A leucine on one of the target's helices sat in the middle of the binding site, with other nonpolar side chains beside it and lysines and glutamates around the edges. The target was an ankyrin repeat domain-containing protein from the Cardinium endosymbiont of Dermatophagoides farinae, and the binder was a nanobody. Everything said here about structures and binding comes from computation, not measurement.

Target sequence: MGEQDSQGNTIAHWIVARGRNDMLKVLIEYKVDLNIEGKKGETILHAMITAMDYAITKGDSLLMQYLYYKKDSILNQLLSLPPSRIDFNKEDQFEYTPLALALKLNLYKEIIEKLKEKEEEGLPFKKRKKFKSAHES

Starting nanobody, numbered sequentially along the chain: QVQLQESGGGLVQAGGSLRLSCAASGSPIRGLIAGWYRQAPGKQREFVAISLGDITSYAGSVKGRFTISRDNAKNTVYLQMNSLEPEDTAVYYCNVEKGRVSYWGQGTQVTVSA

The two are predicted to dock like this:
Amino acid sequence: MGEQDSQGNTIAHWIVARGRNDMLKVLIEYKVDLNIEGKKGETILHAMITAMDYAITKGDSLLMQYLYYKKDSILNQLLSLPPSRIDFNKEDQFEYTPLALALKLNLYKEIIEKLKEKEEEGLPFKKRKKFKSAHES
Amino acid sequence: QVQLQESGGGLVQAGGSLRLSCAASGSPIRGLIAGWYRQAPGKQREFVAISLGDITSYAGSVKGRFTISRDNAKNTVYLQMNSLEPEDTAVYYCNVEKGRVSYWGQGTQVTVSA
Repeated sequence: MGEQDSQGNTIAHWIVARGRNDMLKVLIEYKVDLNIEGKKGETILHAMITAMDYAITKGDSLLMQYLYYKKDSILNQLLSLPPSRIDFNKEDQFEYTPLALALKLNLYKEIIEKLKEKEEEGLPFKKRKKFKSAHES
Repeated sequence: QVQLQESGGGLVQAGGSLRLSCAASGSPIRGLIAGWYRQAPGKQREFVAISLGDITSYAGSVKGRFTISRDNAKNTVYLQMNSLEPEDTAVYYCNVEKGRVSYWGQGTQVTVSA
């Protein structure tokens, strides 16, 4: 499942872009590497964000259900993973993190906020600041 | 219709600092996505910094050295550039997104000499 096509994309990139939340569950269960960069340095997070922009722009409400609205949506499954499984800070070849790309594409504010929270979780020392700030404030 | 005017560019020695300004007119920028991009000769325009309210994100090549900010009362977006390197040499463009329309300034030249 980690094999890359001629553009560098993995099967995970295709699964995410098509909103196949059923197949993503399988990849997560089998511990497939979810951080492999595909076309233009994109991770599956970038692919998800690009697919969301497409779905919103084209009015593809069914795709958006699988990407975002469903309880087991692509977004919710990836948000549930620890930093050891998926890196929300990884940049594409244009230096966009997933958060930066979501901002550029002007996605829904709730999506942007969730990506910001996950980006911050990838900074273990700074996430422990709340525990230590009890001594500083 | 949003009109954007960049200023503050110029020639600076490596290690120096510059502050770019982007004055917006025609619409308040409060609550809008605003950003900075740059284009060196022969290269594609590349992302530098972007903001929405207090949420900011930076290209890895400038993180820790550049800071995007805004003054809503002056309807202006800023880019503070510290520890400049020759590789930062480019035309810098301001961007604002409104109603799914992207607005751009004409750019301001930044040249960093060794």

That leucine, L103, belonged to a patch that included the target's L99, A100 and I112, covered by the nanobody's CDR2. Framework residues met the target loop carrying E91, E95 and Y96, while R100 in CDR3 formed a salt bridge with the target's D53. Each variant was built on and compared with the baseline, the best design up to that point.

With I55→V in CDR2, computed binding went down. The isoleucine had rested against the target's L99, L103, I112 and K116, whereas the valine variant could not be placed on the target with confidence. Valine is one carbon shorter and may have been unable to span this nonpolar surface.

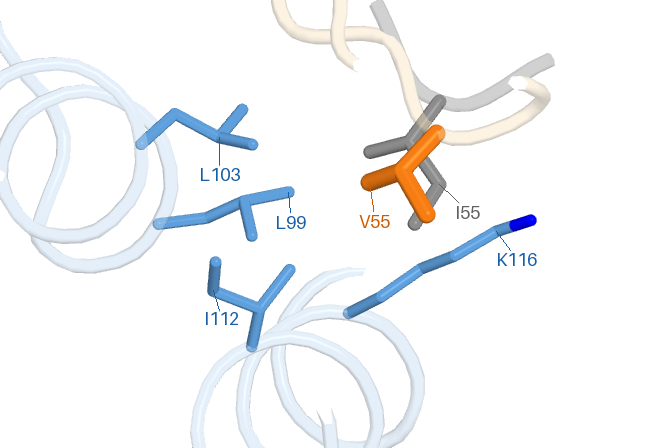
I55→V beside target L99, L103, I112 and K116, with the old side chain gray, the new one orange and target residues blue. Here and below, any dashes link polar atoms that lie close in one sampled model; the text follows the consensus of the predictions, so the two can differ.

I33→F in CDR1 was strongly disfavored by the calculation. I33 had packed against the target's N106, and with phenylalanine no reliable binding arrangement emerged. A rigid aromatic ring probably needed more room than this spot offered.

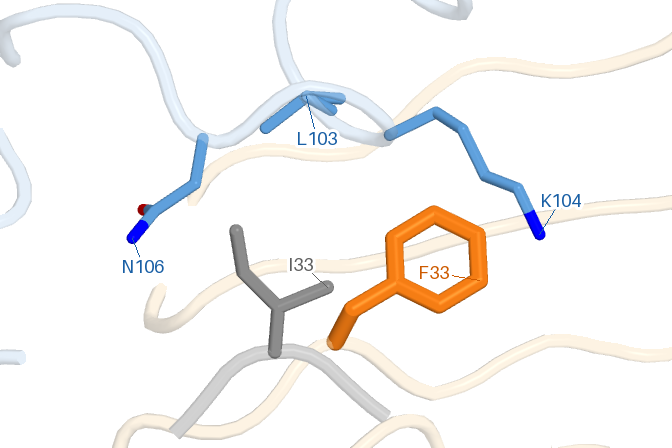
I33→F with target L103, K104 and N106.

S57→R in CDR2 was predicted to be very damaging. The small serine had lain against the target's A100, suggesting a close approach that a long, charged arginine would obstruct. The variant's position on the target was uncertain.

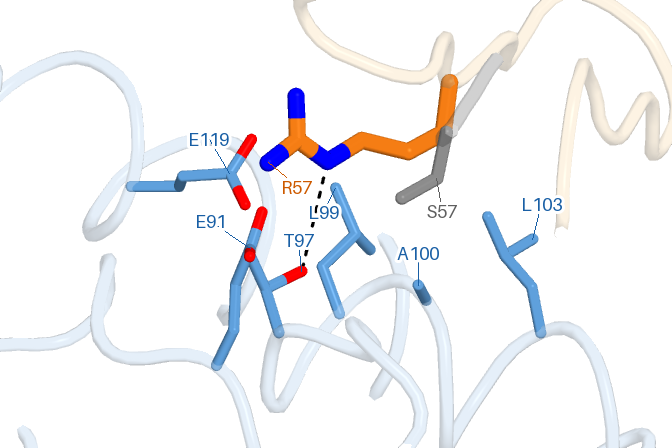
S57→R among target E91, T97, L99, A100, L103 and E119.

S57→D was expected to hurt badly, again leaving no dependable model of the complex. Since both charges fared poorly, the likelier problem was fitting a larger, strongly hydrated group against the methyl of target A100.

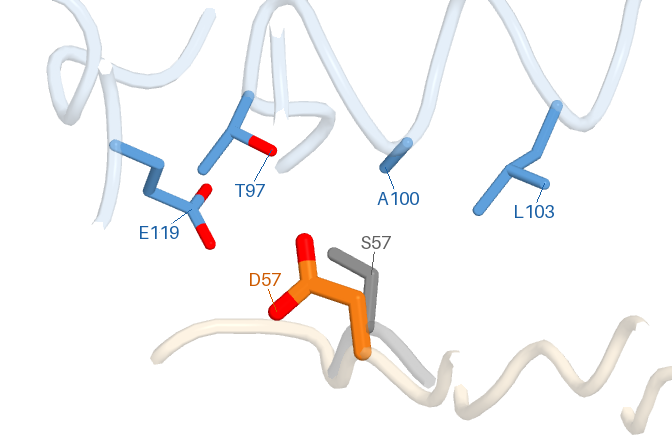
S57→D laid onto the baseline's pose, near target T97, A100, L103 and E119.

I33→V raised computed binding sharply and became the baseline. Where isoleucine had packed on the target's N106, valine only grazed L103 and N106, so extra contact at this position did not explain the gain. Together with the phenylalanine result, it suggested that less bulk here let the surrounding surfaces settle together.

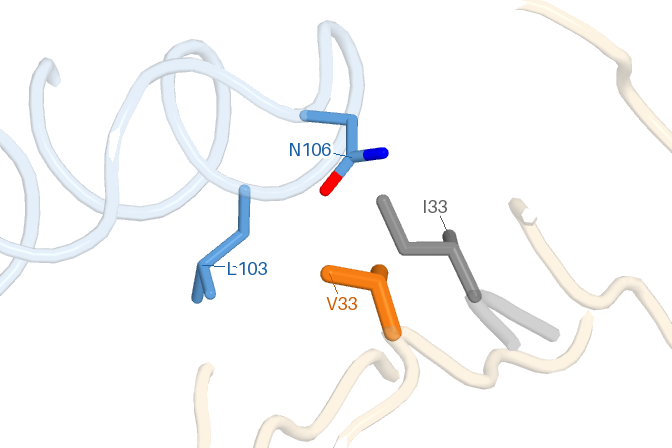
I33→V next to target L103 and N106.

I50→T in CDR2 was predicted to be tolerated, with no real gain, and was not kept. Threonine retained the contact with target L103 but gave up the one with K104. Elsewhere, the binder's I55 reached target E113, and its E97 lost a salt bridge to K104. These shifts may have roughly cancelled.

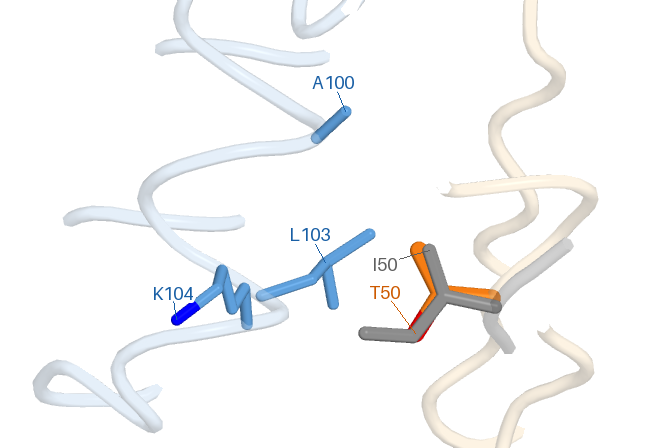
I50→T facing target A100, L103 and K104.

With P28→S + G53→D + S102→N, one change in each CDR, the modelled interface improved, and all three were carried forward. The binder's new D53 formed a salt bridge with target K109, where glycine had made no lasting contact. Position 28 stayed clear of the target, and position 102 lost its light touch on K104. The binder's V33 and F47 gained packing on N106 and E95 respectively, while its E97 lost the salt bridge to K104. The new charge pair was a plausible contributor, but no change was tested alone.

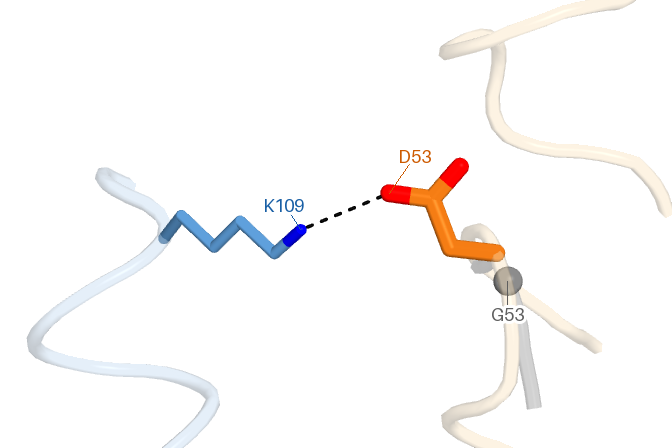
The binder's G53→D with target K109.

L52→V in CDR2 sent computed binding steeply down. Both residues packed on target L103, so the contacts alone did not account for the drop. Valine is shorter and branches closer to the backbone, which might have loosened the fit or altered the loop's shape.

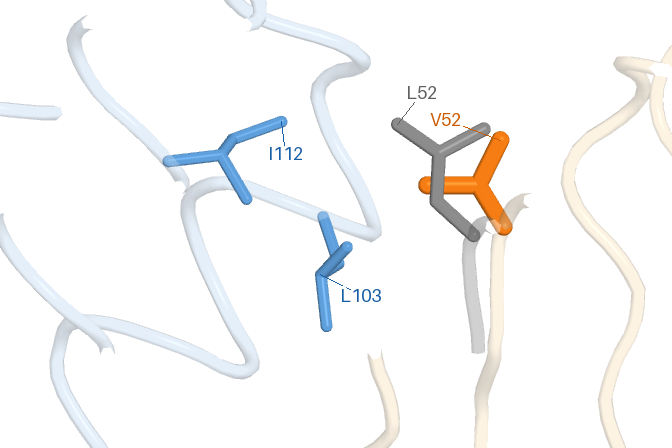
L52→V near target L103 and I112.

E97→I in CDR3 was predicted to be advantageous and joined the baseline. The glutamate had hydrogen-bonded to target N106, whereas isoleucine packed against both N106 and K104. Lysine has a long hydrocarbon stem, so a nonpolar neighbor can suit it without the cost of stripping water from a carboxylate. The binder also gained a hydrogen bond from the G99 backbone to N106 and packing of L52 on K109. It gave up V33's packing on N106, I55's on L103, and a hydrogen bond from S57 to target T97.

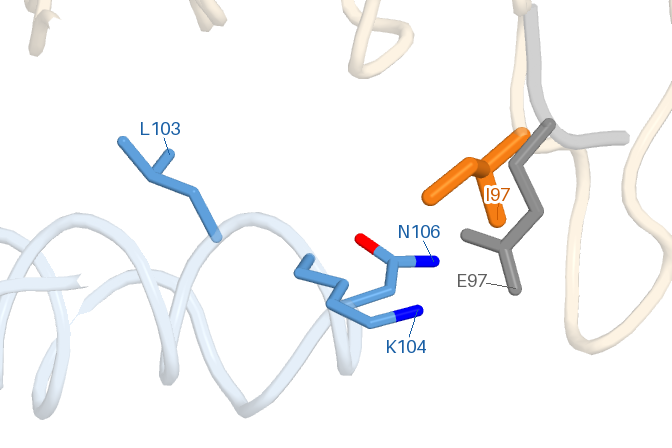
E97→I beside target L103, K104 and N106.

The modelled interface deteriorated greatly with I97→K. Lysine still lay against target K104 but no longer packed on N106. Bringing a positive charge up to another lysine probably added to the cost of that loss.

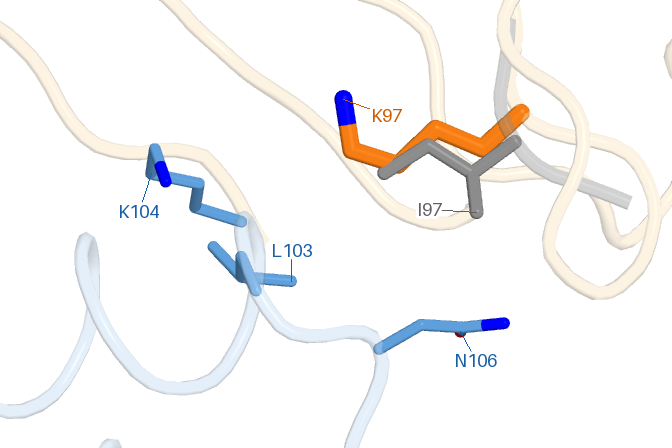
I97→K with target L103, K104 and N106.

G99→E in CDR3 left computed binding essentially unchanged, so glycine stayed. Glutamate merely brushed target N106, and the backbone hydrogen bond from position 99 disappeared. However, the binder's R100 took up hydrogen bonding with N106 and its V33 packed on L103, which may have compensated.

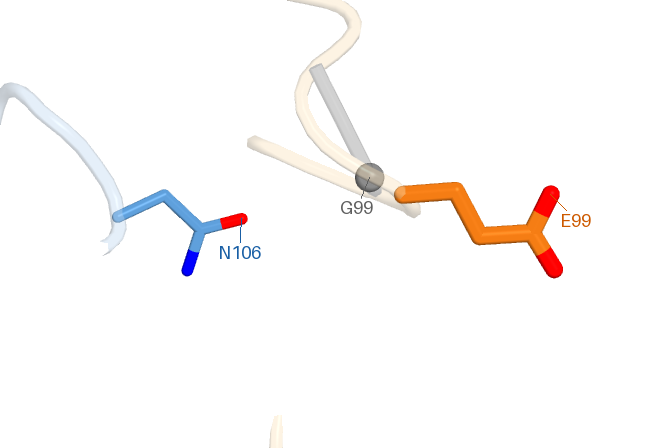
G99→E near target N106.

S57→L + I97→Q + G99→Q was heavily disfavored. In the baseline, S57 had packed on the target's L99 and A100, I97 on K104 and N106, and G99 had bonded to N106 through its backbone. The variant gave no trustworthy complex. Crowding at position 57 would fit the earlier results, though the CDR3 changes could also have been responsible.

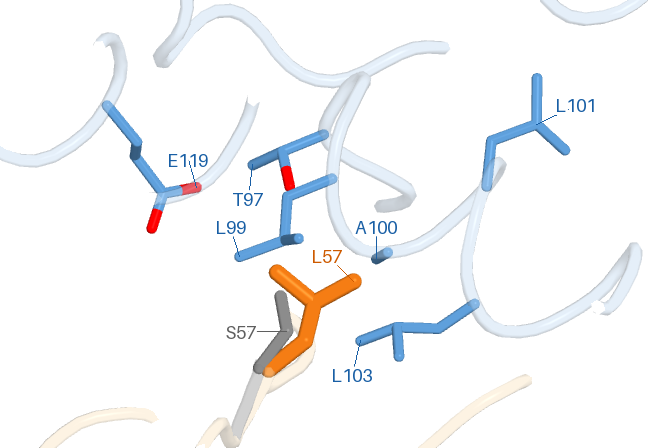
S57→L laid onto the baseline's pose, among target T97, L99, A100, L101, L103 and E119.

For V33→F + A59→H + G99→N, computed binding fell a long way, and the nanobody's placement became doubtful. All three changes enlarged small residues: V33 at the edge of target L103 and N106, A59 against E95, and G99 beside N106. Phenylalanine at 33 had already fared poorly alone, but its share of this loss could not be separated.

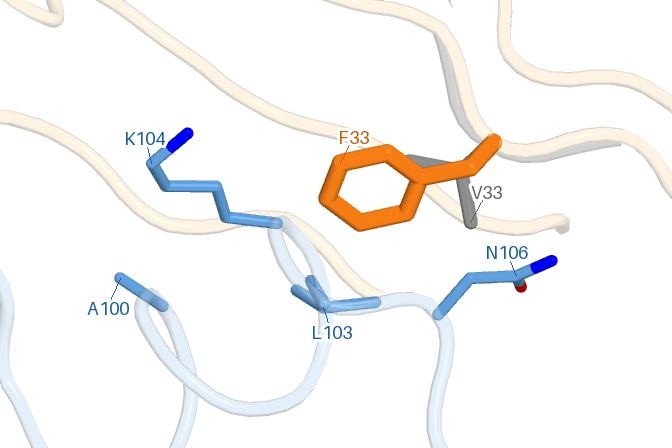
V33→F laid onto the baseline's pose, with target A100, L103, K104 and N106.

I50→L had no clear effect on computed binding and was not adopted. Leucine held on to target L103 and K104 but lost A100. The binder's L52 shifted from L103 to I112, V33 packed on L103, and Y37 hydrogen-bonded to target Y96. As with threonine, the interface seemed able to adjust around a side chain of modest size here.

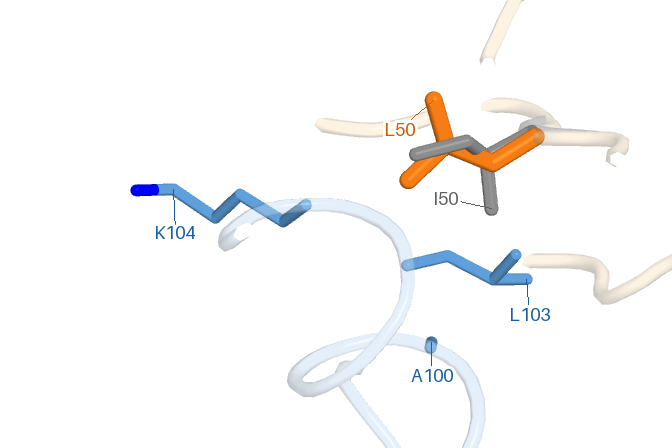
I50→L facing target A100, L103 and K104.

S51→V + S57→P + R100→Y was expected to hurt severely, and it yielded no convincing bound structure. S51 had only skimmed target L103, S57 had sat on L99 and A100, and the binder's R100 had made a salt bridge to target D53 and a hydrogen bond to T57. Tyrosine cannot supply that positive charge, and proline constrains the backbone, so there was more than one possible cause.

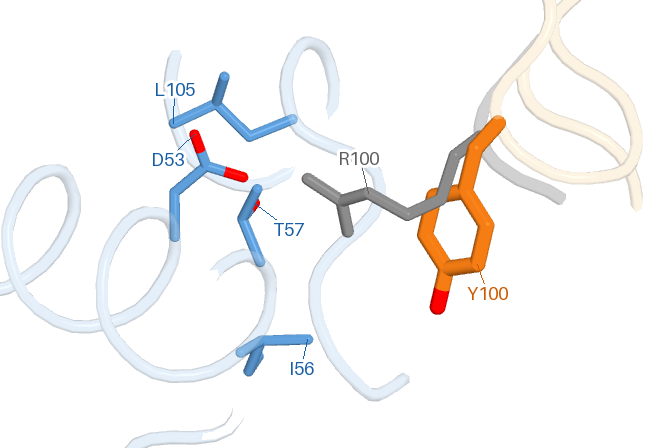
R100→Y laid onto the baseline's pose, near target D53, I56, T57 and L105.

A59→L + I97→L + G99→L was predicted to be highly damaging. The binder's L59 still packed on target E95, but its L97 kept N106 without K104, and its L99 had no persistent contact. CDR2 also loosened, with I50 leaving target A100, L52 leaving L103 and I55 leaving target L99. The added nonpolar bulk thus came with less packing, although no single leucine could be blamed.

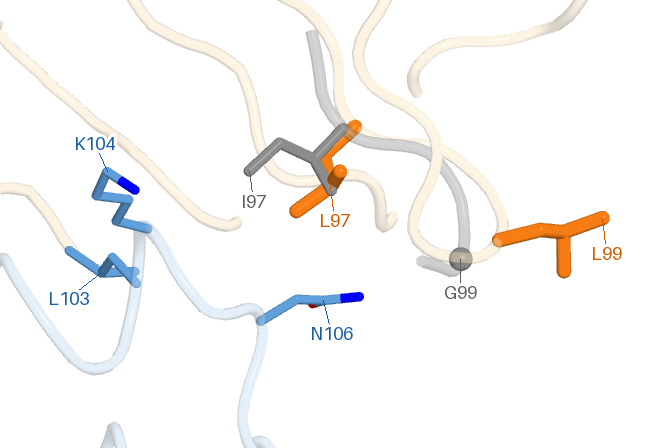
I97→L + G99→L with target L103, K104 and N106.

G99→N on its own lowered computed binding sharply. The backbone hydrogen bond to target N106 vanished, asparagine found no stable partner, and framework F47 lost its packing on target E95. Glutamate had also given up that hydrogen bond without a penalty, so the difference may have been that no replacement bond to N106 appeared here.

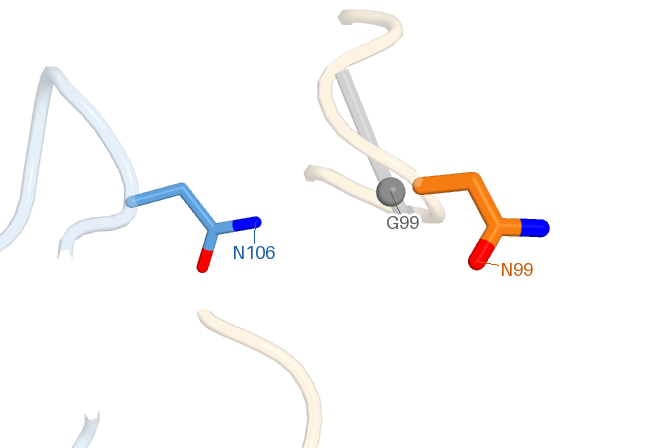
G99→N near target N106.

The best design overall carried P28→S + I33→V + G53→D + E97→I + S102→N. Its predicted binding was far better than that of the starting nanobody, and its interface was modelled with confidence.

Final sequence: QVQLQESGGGLVQAGGSLRLSCAASGSSIRGLVAGWYRQAPGKQREFVAISLDDITSYAGSVKGRFTISRDNAKNTVYLQMNSLEPEDTAVYYCNVIKGRVNYWGQGTQVTVSA

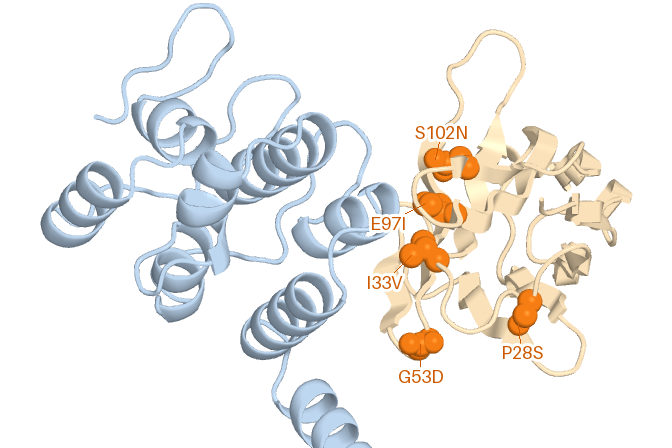
The whole final complex, with the target pale blue, the binder pale orange and side chains that differ from the start as orange spheres.

The predictions favored a close, nonpolar fit of CDR2 over the target's L99, A100, L103 and I112. On the binder, that meant leucine at 52 and isoleucine at 55, neither shortened to valine, and a small serine at 57. Position 50 was more forgiving, accepting isoleucine, leucine or threonine. Beside the target's K104 and N106, the calculations preferred a compact valine at binder position 33, isoleucine at 97, and a CDR3 able to hydrogen-bond to N106, with glycine or glutamate at 99.

Around this core, the favored design paired binder R100 with target D53 and binder D53 with target K109, while F47, A59, G60 and S61 held the target loop around E95. The separate worth of these contacts was not established. The predictions argued against an aromatic ring at 33, larger or charged residues at 57, lysine at 97 and asparagine at 99.